Nanobody design against a RelE/ParE family toxin

The target is a type II toxin-antitoxin system RelE/ParE family toxin from Nitriliruptoria.

Target sequence: MSARFTVEWTQTAVDDLLSIIDDVVDRDGTEAAERLYGQITNVVAGLETMPFPCRVVPELEAEGIDGYRELVVGPYRLMFAVRGAAVVLLAVLDGRRDLSELLIDRALRERD

Starting nanobody, numbered sequentially along the chain: EVQLVESGGGLVQAGGSLRLSCVASGITSSGYNMAWYRQPPGNERDWVATIKFSRTDYADSVKGRFTVSRDNAKNTLYLQMNSLEPEDTATYYCWDKLLQIWGQGTLVTVSS

The two are predicted to dock like this:
Amino acid sequence: MSARFTVEWTQTAVDDLLSIIDDVVDRDGTEAAERLYGQITNVVAGLETMPFPCRVVPELEAEGIDGYRELVVGPYRLMFAVRGAAVVLLAVLDGRRDLSELLIDRALRERD
Amino acid sequence: EVQLVESGGGLVQAGGSLRLSCVASGITSSGYNMAWYRQPPGNERDWVATIKFSRTDYADSVKGRFTVSRDNAKNTLYLQMNSLEPEDTATYYCWDKLLQIWGQGTLVTVSS
Repeated sequence: MSARFTVEWTQTAVDDLLSIIDDVVDRDGTEAAERLYGQITNVVAGLETMPFPCRVVPELEAEGIDGYRELVVGPYRLMFAVRGAAVVLLAVLDGRRDLSELLIDRALRERD
Repeated sequence: EVQLVESGGGLVQAGGSLRLSCVASGITSSGYNMAWYRQPPGNERDWVATIKFSRTDYADSVKGRFTVSRDNAKNTLYLQMNSLEPEDTATYYCWDKLLQIWGQGTLVTVSS
């Protein structure tokens, strides 16, 4: 038995990433932005084979909301869920902020 | 939801120039990894040019004649095509790598 997952980006996760990259272009220039873009997209691509070693999202677990995991890339937290053969990326967020409300909102919208 | 819309195609005599545009709608952020492809009548879709952040790359058949560029403020991808040849006759498509979506295409016809 082999499990390979298709990685899917939600529109909201795409918007998150592009907003972050736009800000980095403005502050630090195109080369820095390209490096970050590559770091994030490569790590997300790795979820095709290894989504389950990632930790559960602690803010959601604390609220009794199951089924959501995260990766960390630098200061960014990448929230995802596994749905059948798909890994669904739900958020790319700056983890230096208090994200509890946003993470909960994203999870509830996904279930909706 | 997100759509890519090409424009600027038409009939032009050999040696002439055209500028194609591709506007993304339904998204407010920039597309950082985009490409132009073309499909000549009765043939497969061929790669023409790529822009990834500030880097560009071109198929050998168009190098020196075509220029890809992007206006991030307008969320618009451009293809400047100079010194057009009848062999450039094709439907031209833009492609966004992150979103994995195609535009509808714009027809370019180069007459002898």

All structures and binding effects described here are computed predictions, and none has been measured.

Does the first candidate, with the binder replacements S29H and L99R, improve binding to the target? Yes, it is predicted to. In CDR1, S29 touches only target L18, whereas the larger histidine also reaches D15 and S19 on the same helix. In CDR3, R99 only grazes target V14, which L99 rested against, but binder L98 picks up that contact. Wider coverage of the helix may help, though neither replacement is tested alone. This becomes the current lead, the design that a new candidate is built from and compared with.

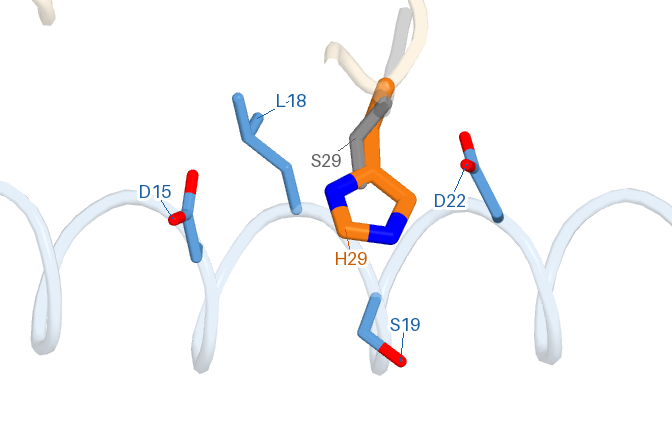
S29H near target D15, L18, S19 and D22, with the old side chain gray, the new one orange and target residues blue. In every panel, a dashed line is a polar contact in that particular model; the text goes by what most predictions agree on, which may be fewer bonds.

How do Y32M and L98W affect recognition of the target? Predicted recognition suffers badly, and no reliable bound structure emerges. In the current lead, Y32 in CDR1 lies against target L18, I21 and V25 and hydrogen-bonds to D22, while L98 meets target W9, V14, L17 and L18. Methionine cannot supply tyrosine's hydroxyl, and tryptophan may crowd a hydrophobic patch that suits leucine.

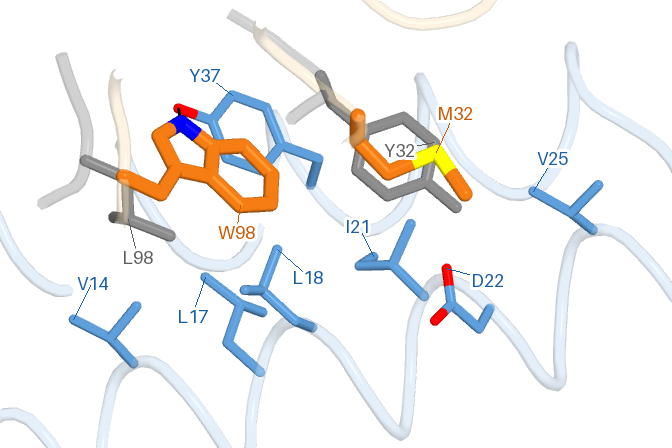
L98W and Y32M, with target V14, L17, L18, I21, D22, V25 and Y37.

Would S30N with L98Y make the binder better? Probably not; it looks far worse, with no dependable placement on the target. S30 in CDR1 only brushes target L18 and D22, so suspicion falls on putting another large ring in place of the well-packed L98, although S30N may contribute.

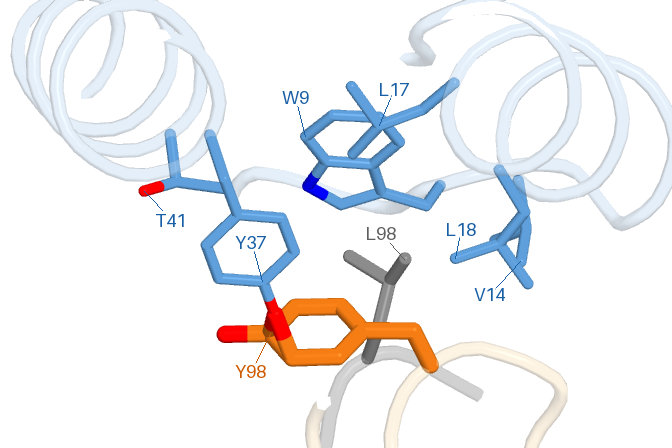
L98Y, with target W9, V14, L17, L18, Y37 and T41.

Do Y32F and F53L improve binding? No, predicted binding is much worse, and the binder's position becomes uncertain. F53 in CDR2 normally contacts target I21, T30, A33, E34 and Y37, all in helices. Leucine offers less surface there, while phenylalanine at 32 lacks the hydroxyl to bond with target D22. Either loss could matter.

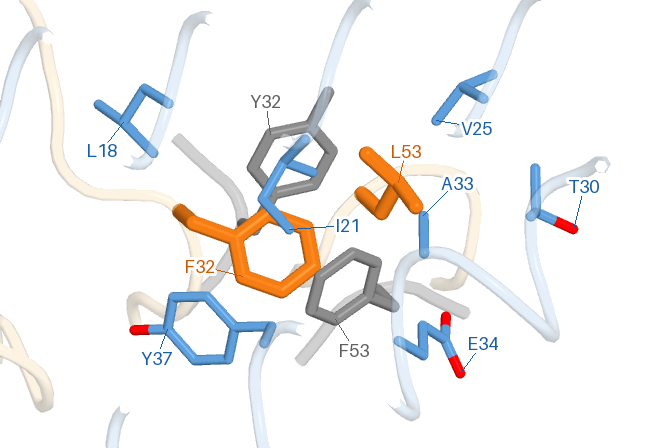
F53L and Y32F, with target L18, I21, V25, T30, A33, E34 and Y37.

What do F53L and R99K do to recognition? It falls sharply in the prediction, again without a trustworthy complex. Y32 is intact this time, and lysine keeps the positive charge at a position that hardly touches the target. Losing the F53 ring is therefore the likelier cause.

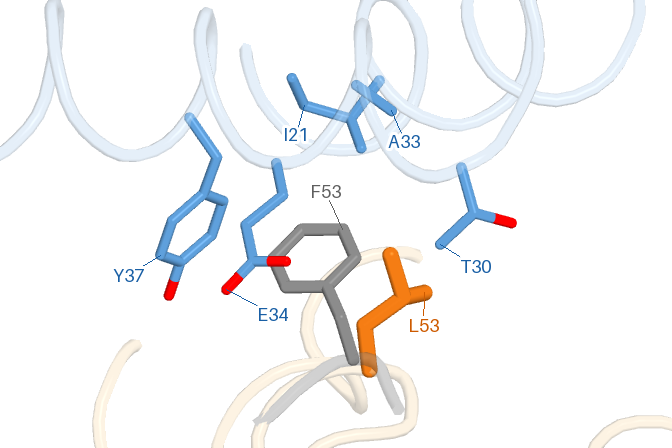
F53L overlaid on the earlier design's pose, with target I21, T30, A33, E34 and Y37.

Would H29S with S30G make a better binder? Probably not; predicted binding looks unchanged. Serine at 29 keeps target L18 but gives up D15 and S19, and glycine at 30 skims L18 and D22 as serine did. Either the extra histidine contacts matter little here or glycine offsets their loss. The current lead stays.

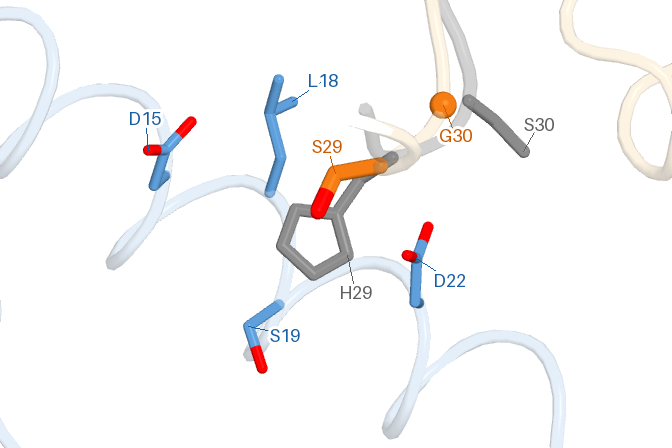
H29S and S30G, with target D15, L18, S19 and D22.

Do Y32F and F53V strengthen binding? No, it is predicted to be far weaker, with no convincing bound arrangement. Valine is shorter still than leucine and probably cannot span the surface from target I21 to Y37 that F53 covers. The Y32 hydroxyl is also missing, so the effects cannot be separated.

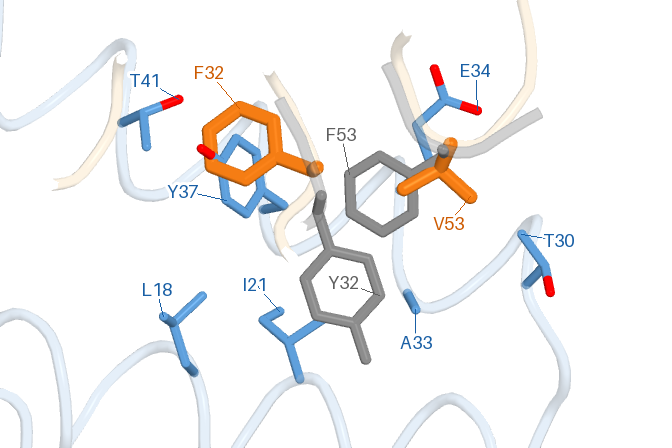
Y32F and F53V overlaid on the earlier design's pose, with target L18, I21, T30, A33, E34, Y37 and T41.

How does recognition respond to Y32L and F53Y? It is expected to suffer greatly, and the binder finds no clear placement. Leucine at 32 has neither a ring for target L18, I21 and V25 nor a hydroxyl for D22. Tyrosine preserves the ring at 53, but its hydroxyl may be awkward to accommodate, a possibility this pair leaves unsettled.

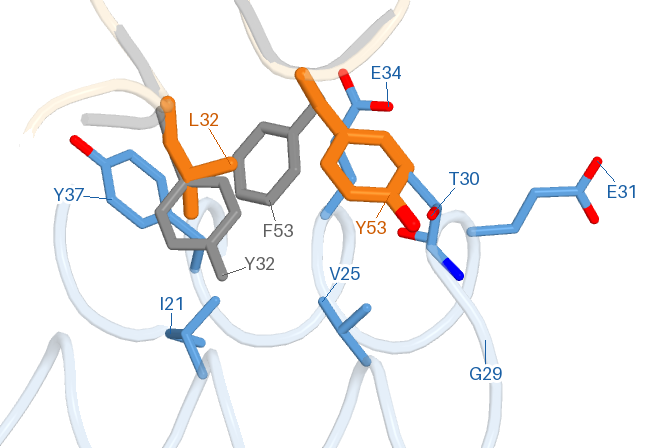
F53Y and Y32L overlaid on the earlier design's pose, with target I21, V25, G29, T30, E31, E34 and Y37.

Would S54D with R55K improve the binder? Probably, yes; predicted binding improves. In CDR2, S54 has no consistent partner, while aspartate just reaches target T30. Lysine retains arginine's salt bridge to target E34 and also lies against that residue, and binder R99 settles against target V14. A closer fit that preserves the charge pair may explain the gain. Both replacements enter the current lead.

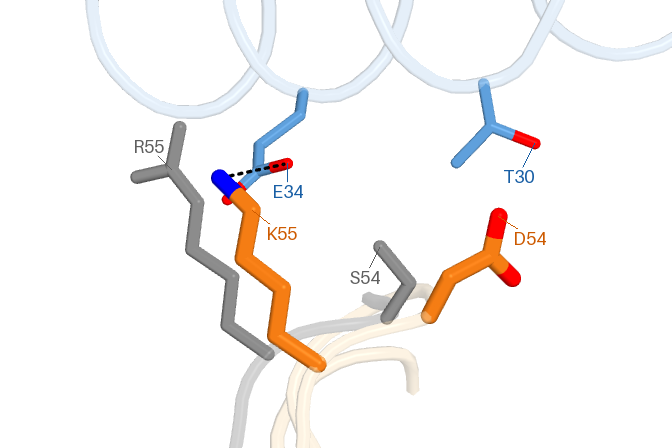
R55K and S54D, with target T30 and E34.

Do Y32H and F53M improve binding? No, the prediction is far worse and yields no credible complex. Histidine is smaller and more polar than Y32, and flexible methionine lacks the flat face of F53. Both plausibly fit less well around target I21, which the two original rings share.

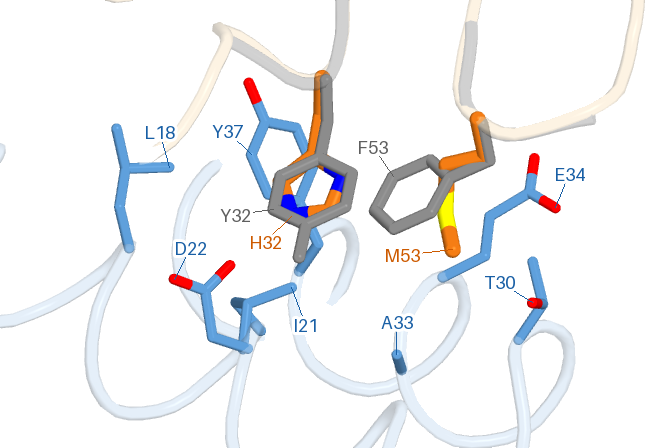
F53M and Y32H overlaid on the earlier design's pose, with target L18, I21, D22, T30, A33, E34 and Y37.

What is the effect of S30G and N33D on recognition? Predicted recognition improves. Before and after, binder position 30 makes only glancing contact with target L18, as position 33 does with target Y37, so contacts do not explain the gain. Glycine's backbone freedom or the added charge might help CDR1 settle. The current lead takes on both replacements.

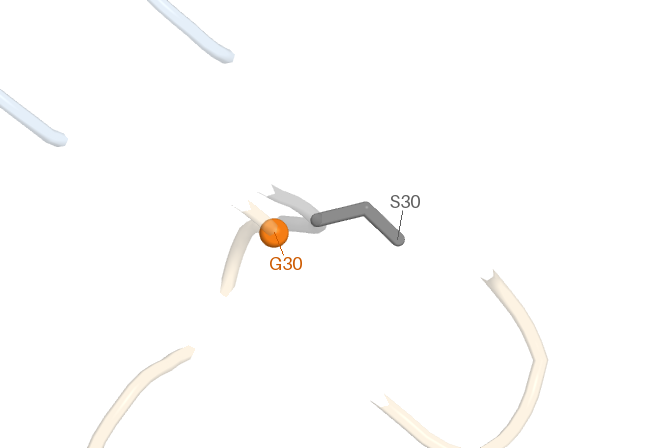
S30G, with no target residue close enough to be drawn.

Would D54S with R99Q make the binder better? Probably not; it looks far worse. D54 now rests against target T30, which serine scarcely reaches. Glutamine at 99 keeps target V14 and hydrogen-bonds to Q11, while binder G30 gains a backbone hydrogen bond to target D22 and binder D33 packs against Y37. These additions leave the size of the drop unexplained, though the lost charges or looser T30 contact may matter.

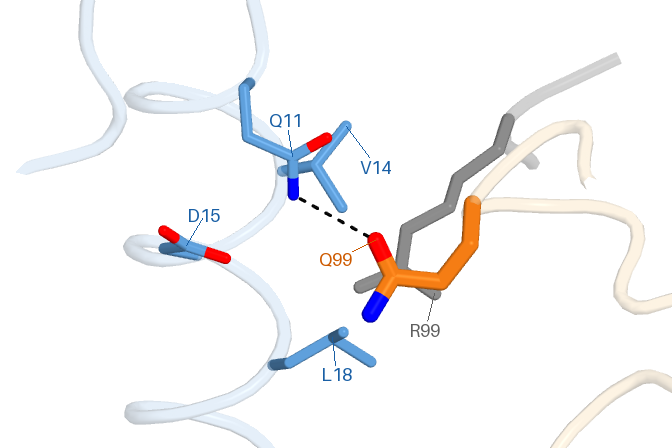
R99Q, with target Q11, V14, D15 and L18.

Do H29T and R99Y improve binding? No, they make predicted binding worse. In the current lead, H29 covers target D15, L18 and S19 and hydrogen-bonds to D22, whereas threonine merely touches D22. Tyrosine at 99 keeps target V14, adds L18 and hydrogen-bonds to D15, and binder D33 bonds to target Y37. These gains apparently cannot offset losing histidine's reach, arginine's charge near acidic D15, or both.

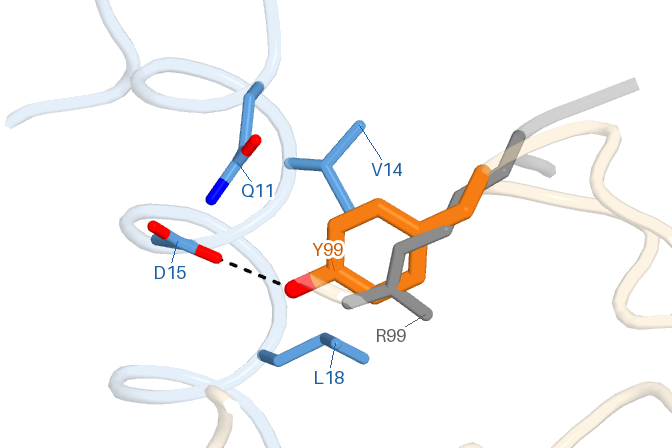
R99Y, with target Q11, V14, D15 and L18.

How is recognition affected by F53K and K55T? It deteriorates greatly in the model, leaving no reliable bound structure. Lysine brings a charge to the largely nonpolar seat of F53, and threonine at 55 cannot form the salt bridge to target E34. Both CDR2 anchors are removed together.

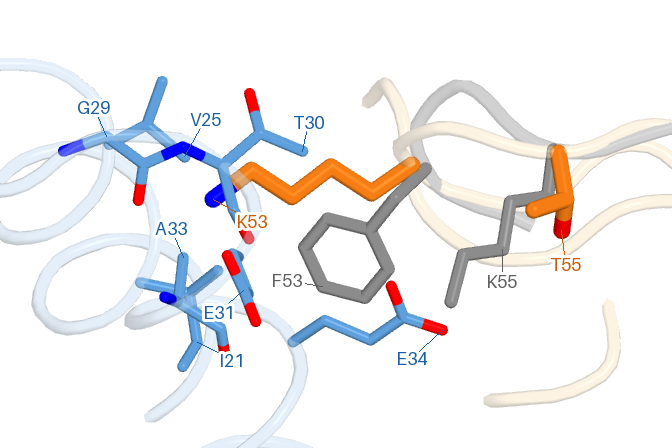
F53K and K55T overlaid on the earlier design's pose, with target I21, V25, G29, T30, E31, A33 and E34.

Would Y32Q with D54N give a better binder? Probably not; it looks worse. Glutamine touches target I21 and Y37 but loses L18, V25 and the D22 hydrogen bond. Binder H29 also slips off target D15, and L98 off L17, although R99 gains a salt bridge to D15. Asparagine at 54 keeps the T30 contact, making the missing tyrosine the more visible explanation.

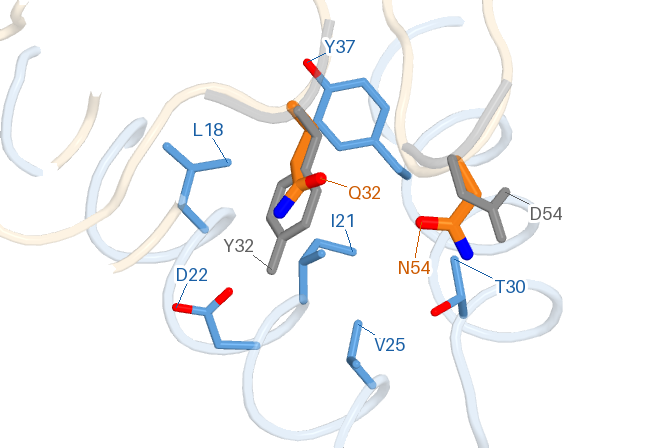
Y32Q and D54N, with target L18, I21, D22, V25, T30 and Y37.

Do H29S and G30S improve binding? No, binding is predicted to weaken. S29 retains target L18 and the D22 hydrogen bond but loses D15 and S19. S30 contributes only faint contacts, and binder Y32 adds packing against target D22. Since H29S was neutral when paired with S30G, these comparisons suggest that histidine at 29 and glycine at 30 may each be useful.

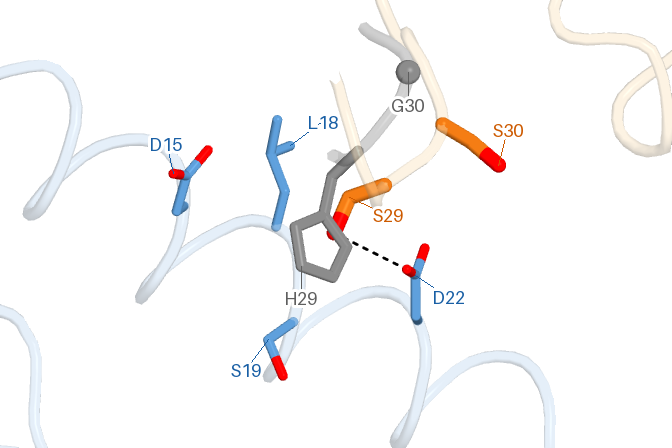
H29S and G30S, with target D15, L18, S19 and D22.

What happens to recognition with Y32G and D54L? Predicted recognition suffers severely. Glycine removes the tyrosine's packing and hydrogen bond, leaving slight contact with target L18 and Y37. Leucine at 54 still meets target T30, and binder D33 gains packing and hydrogen bonds with Y37. However, binder F53 loses target T30, and L98 loses L17 and L18, suggesting that Y32 helps seat the other loops.

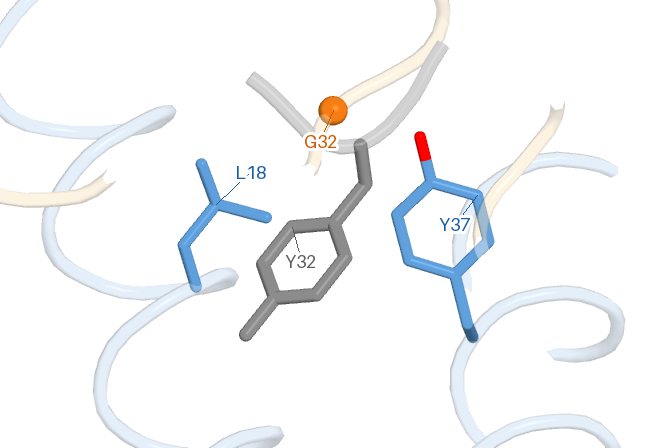
Y32G, with the old binder laid onto the new pose and target L18 and Y37 drawn.

Would H29F with F53V make the binder better? Probably not; it looks much worse, and its placement is unreliable. Phenylalanine cannot reproduce histidine's hydrogen bond to target D22, and valine again removes the broad ring at 53. Because other F53 replacements also accompany large losses, this says little about F29 itself.

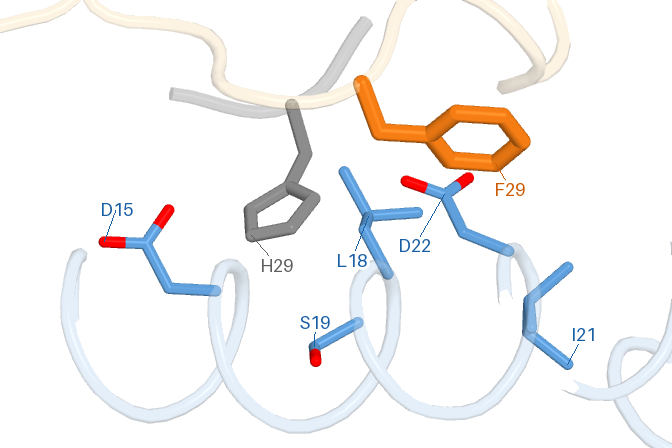
H29F overlaid on the earlier design's pose, with target D15, L18, S19, I21 and D22.

The best design overall carries S29H, S30G, N33D, S54D, R55K and L99R. It has a confidently modelled interface and is predicted to bind far better than the starting nanobody.

Final sequence: EVQLVESGGGLVQAGGSLRLSCVASGITHGGYDMAWYRQPPGNERDWVATIKFDKTDYADSVKGRFTVSRDNAKNTLYLQMNSLEPEDTATYYCWDKLRQIWGQGTLVTVSS

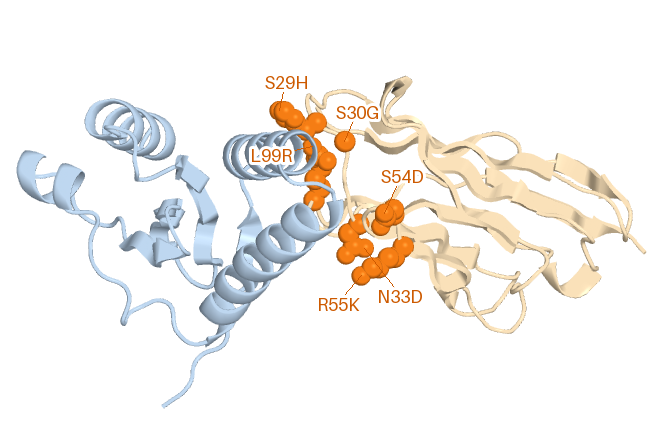
The final complex, with the target pale blue, the binder pale orange and side chains that differ from the start as orange spheres.

Against this target, the predictions favor a core of three binder residues. Tyrosine at 32 supplies a ring for target L18, I21 and V25 and a hydroxyl for D22. Phenylalanine at 53 spans target I21, T30, A33, E34 and Y37. Leucine at 98 fits between W9 on a target strand and helical V14, L17 and L18.

Around this core, they favor histidine at 29 along target D15, L18, S19 and D22, aspartate at 54 beside T30, lysine at 55 paired with E34, and arginine at 99 against V14. Glycine at 30 and aspartate at 33 are favored for less evident reasons. All replacements come in pairs, so individual preferences remain inferences. The predictions argue against replacing either core aromatic, putting large rings at 98, or giving up the favored charges merely to add hydrogen bonds.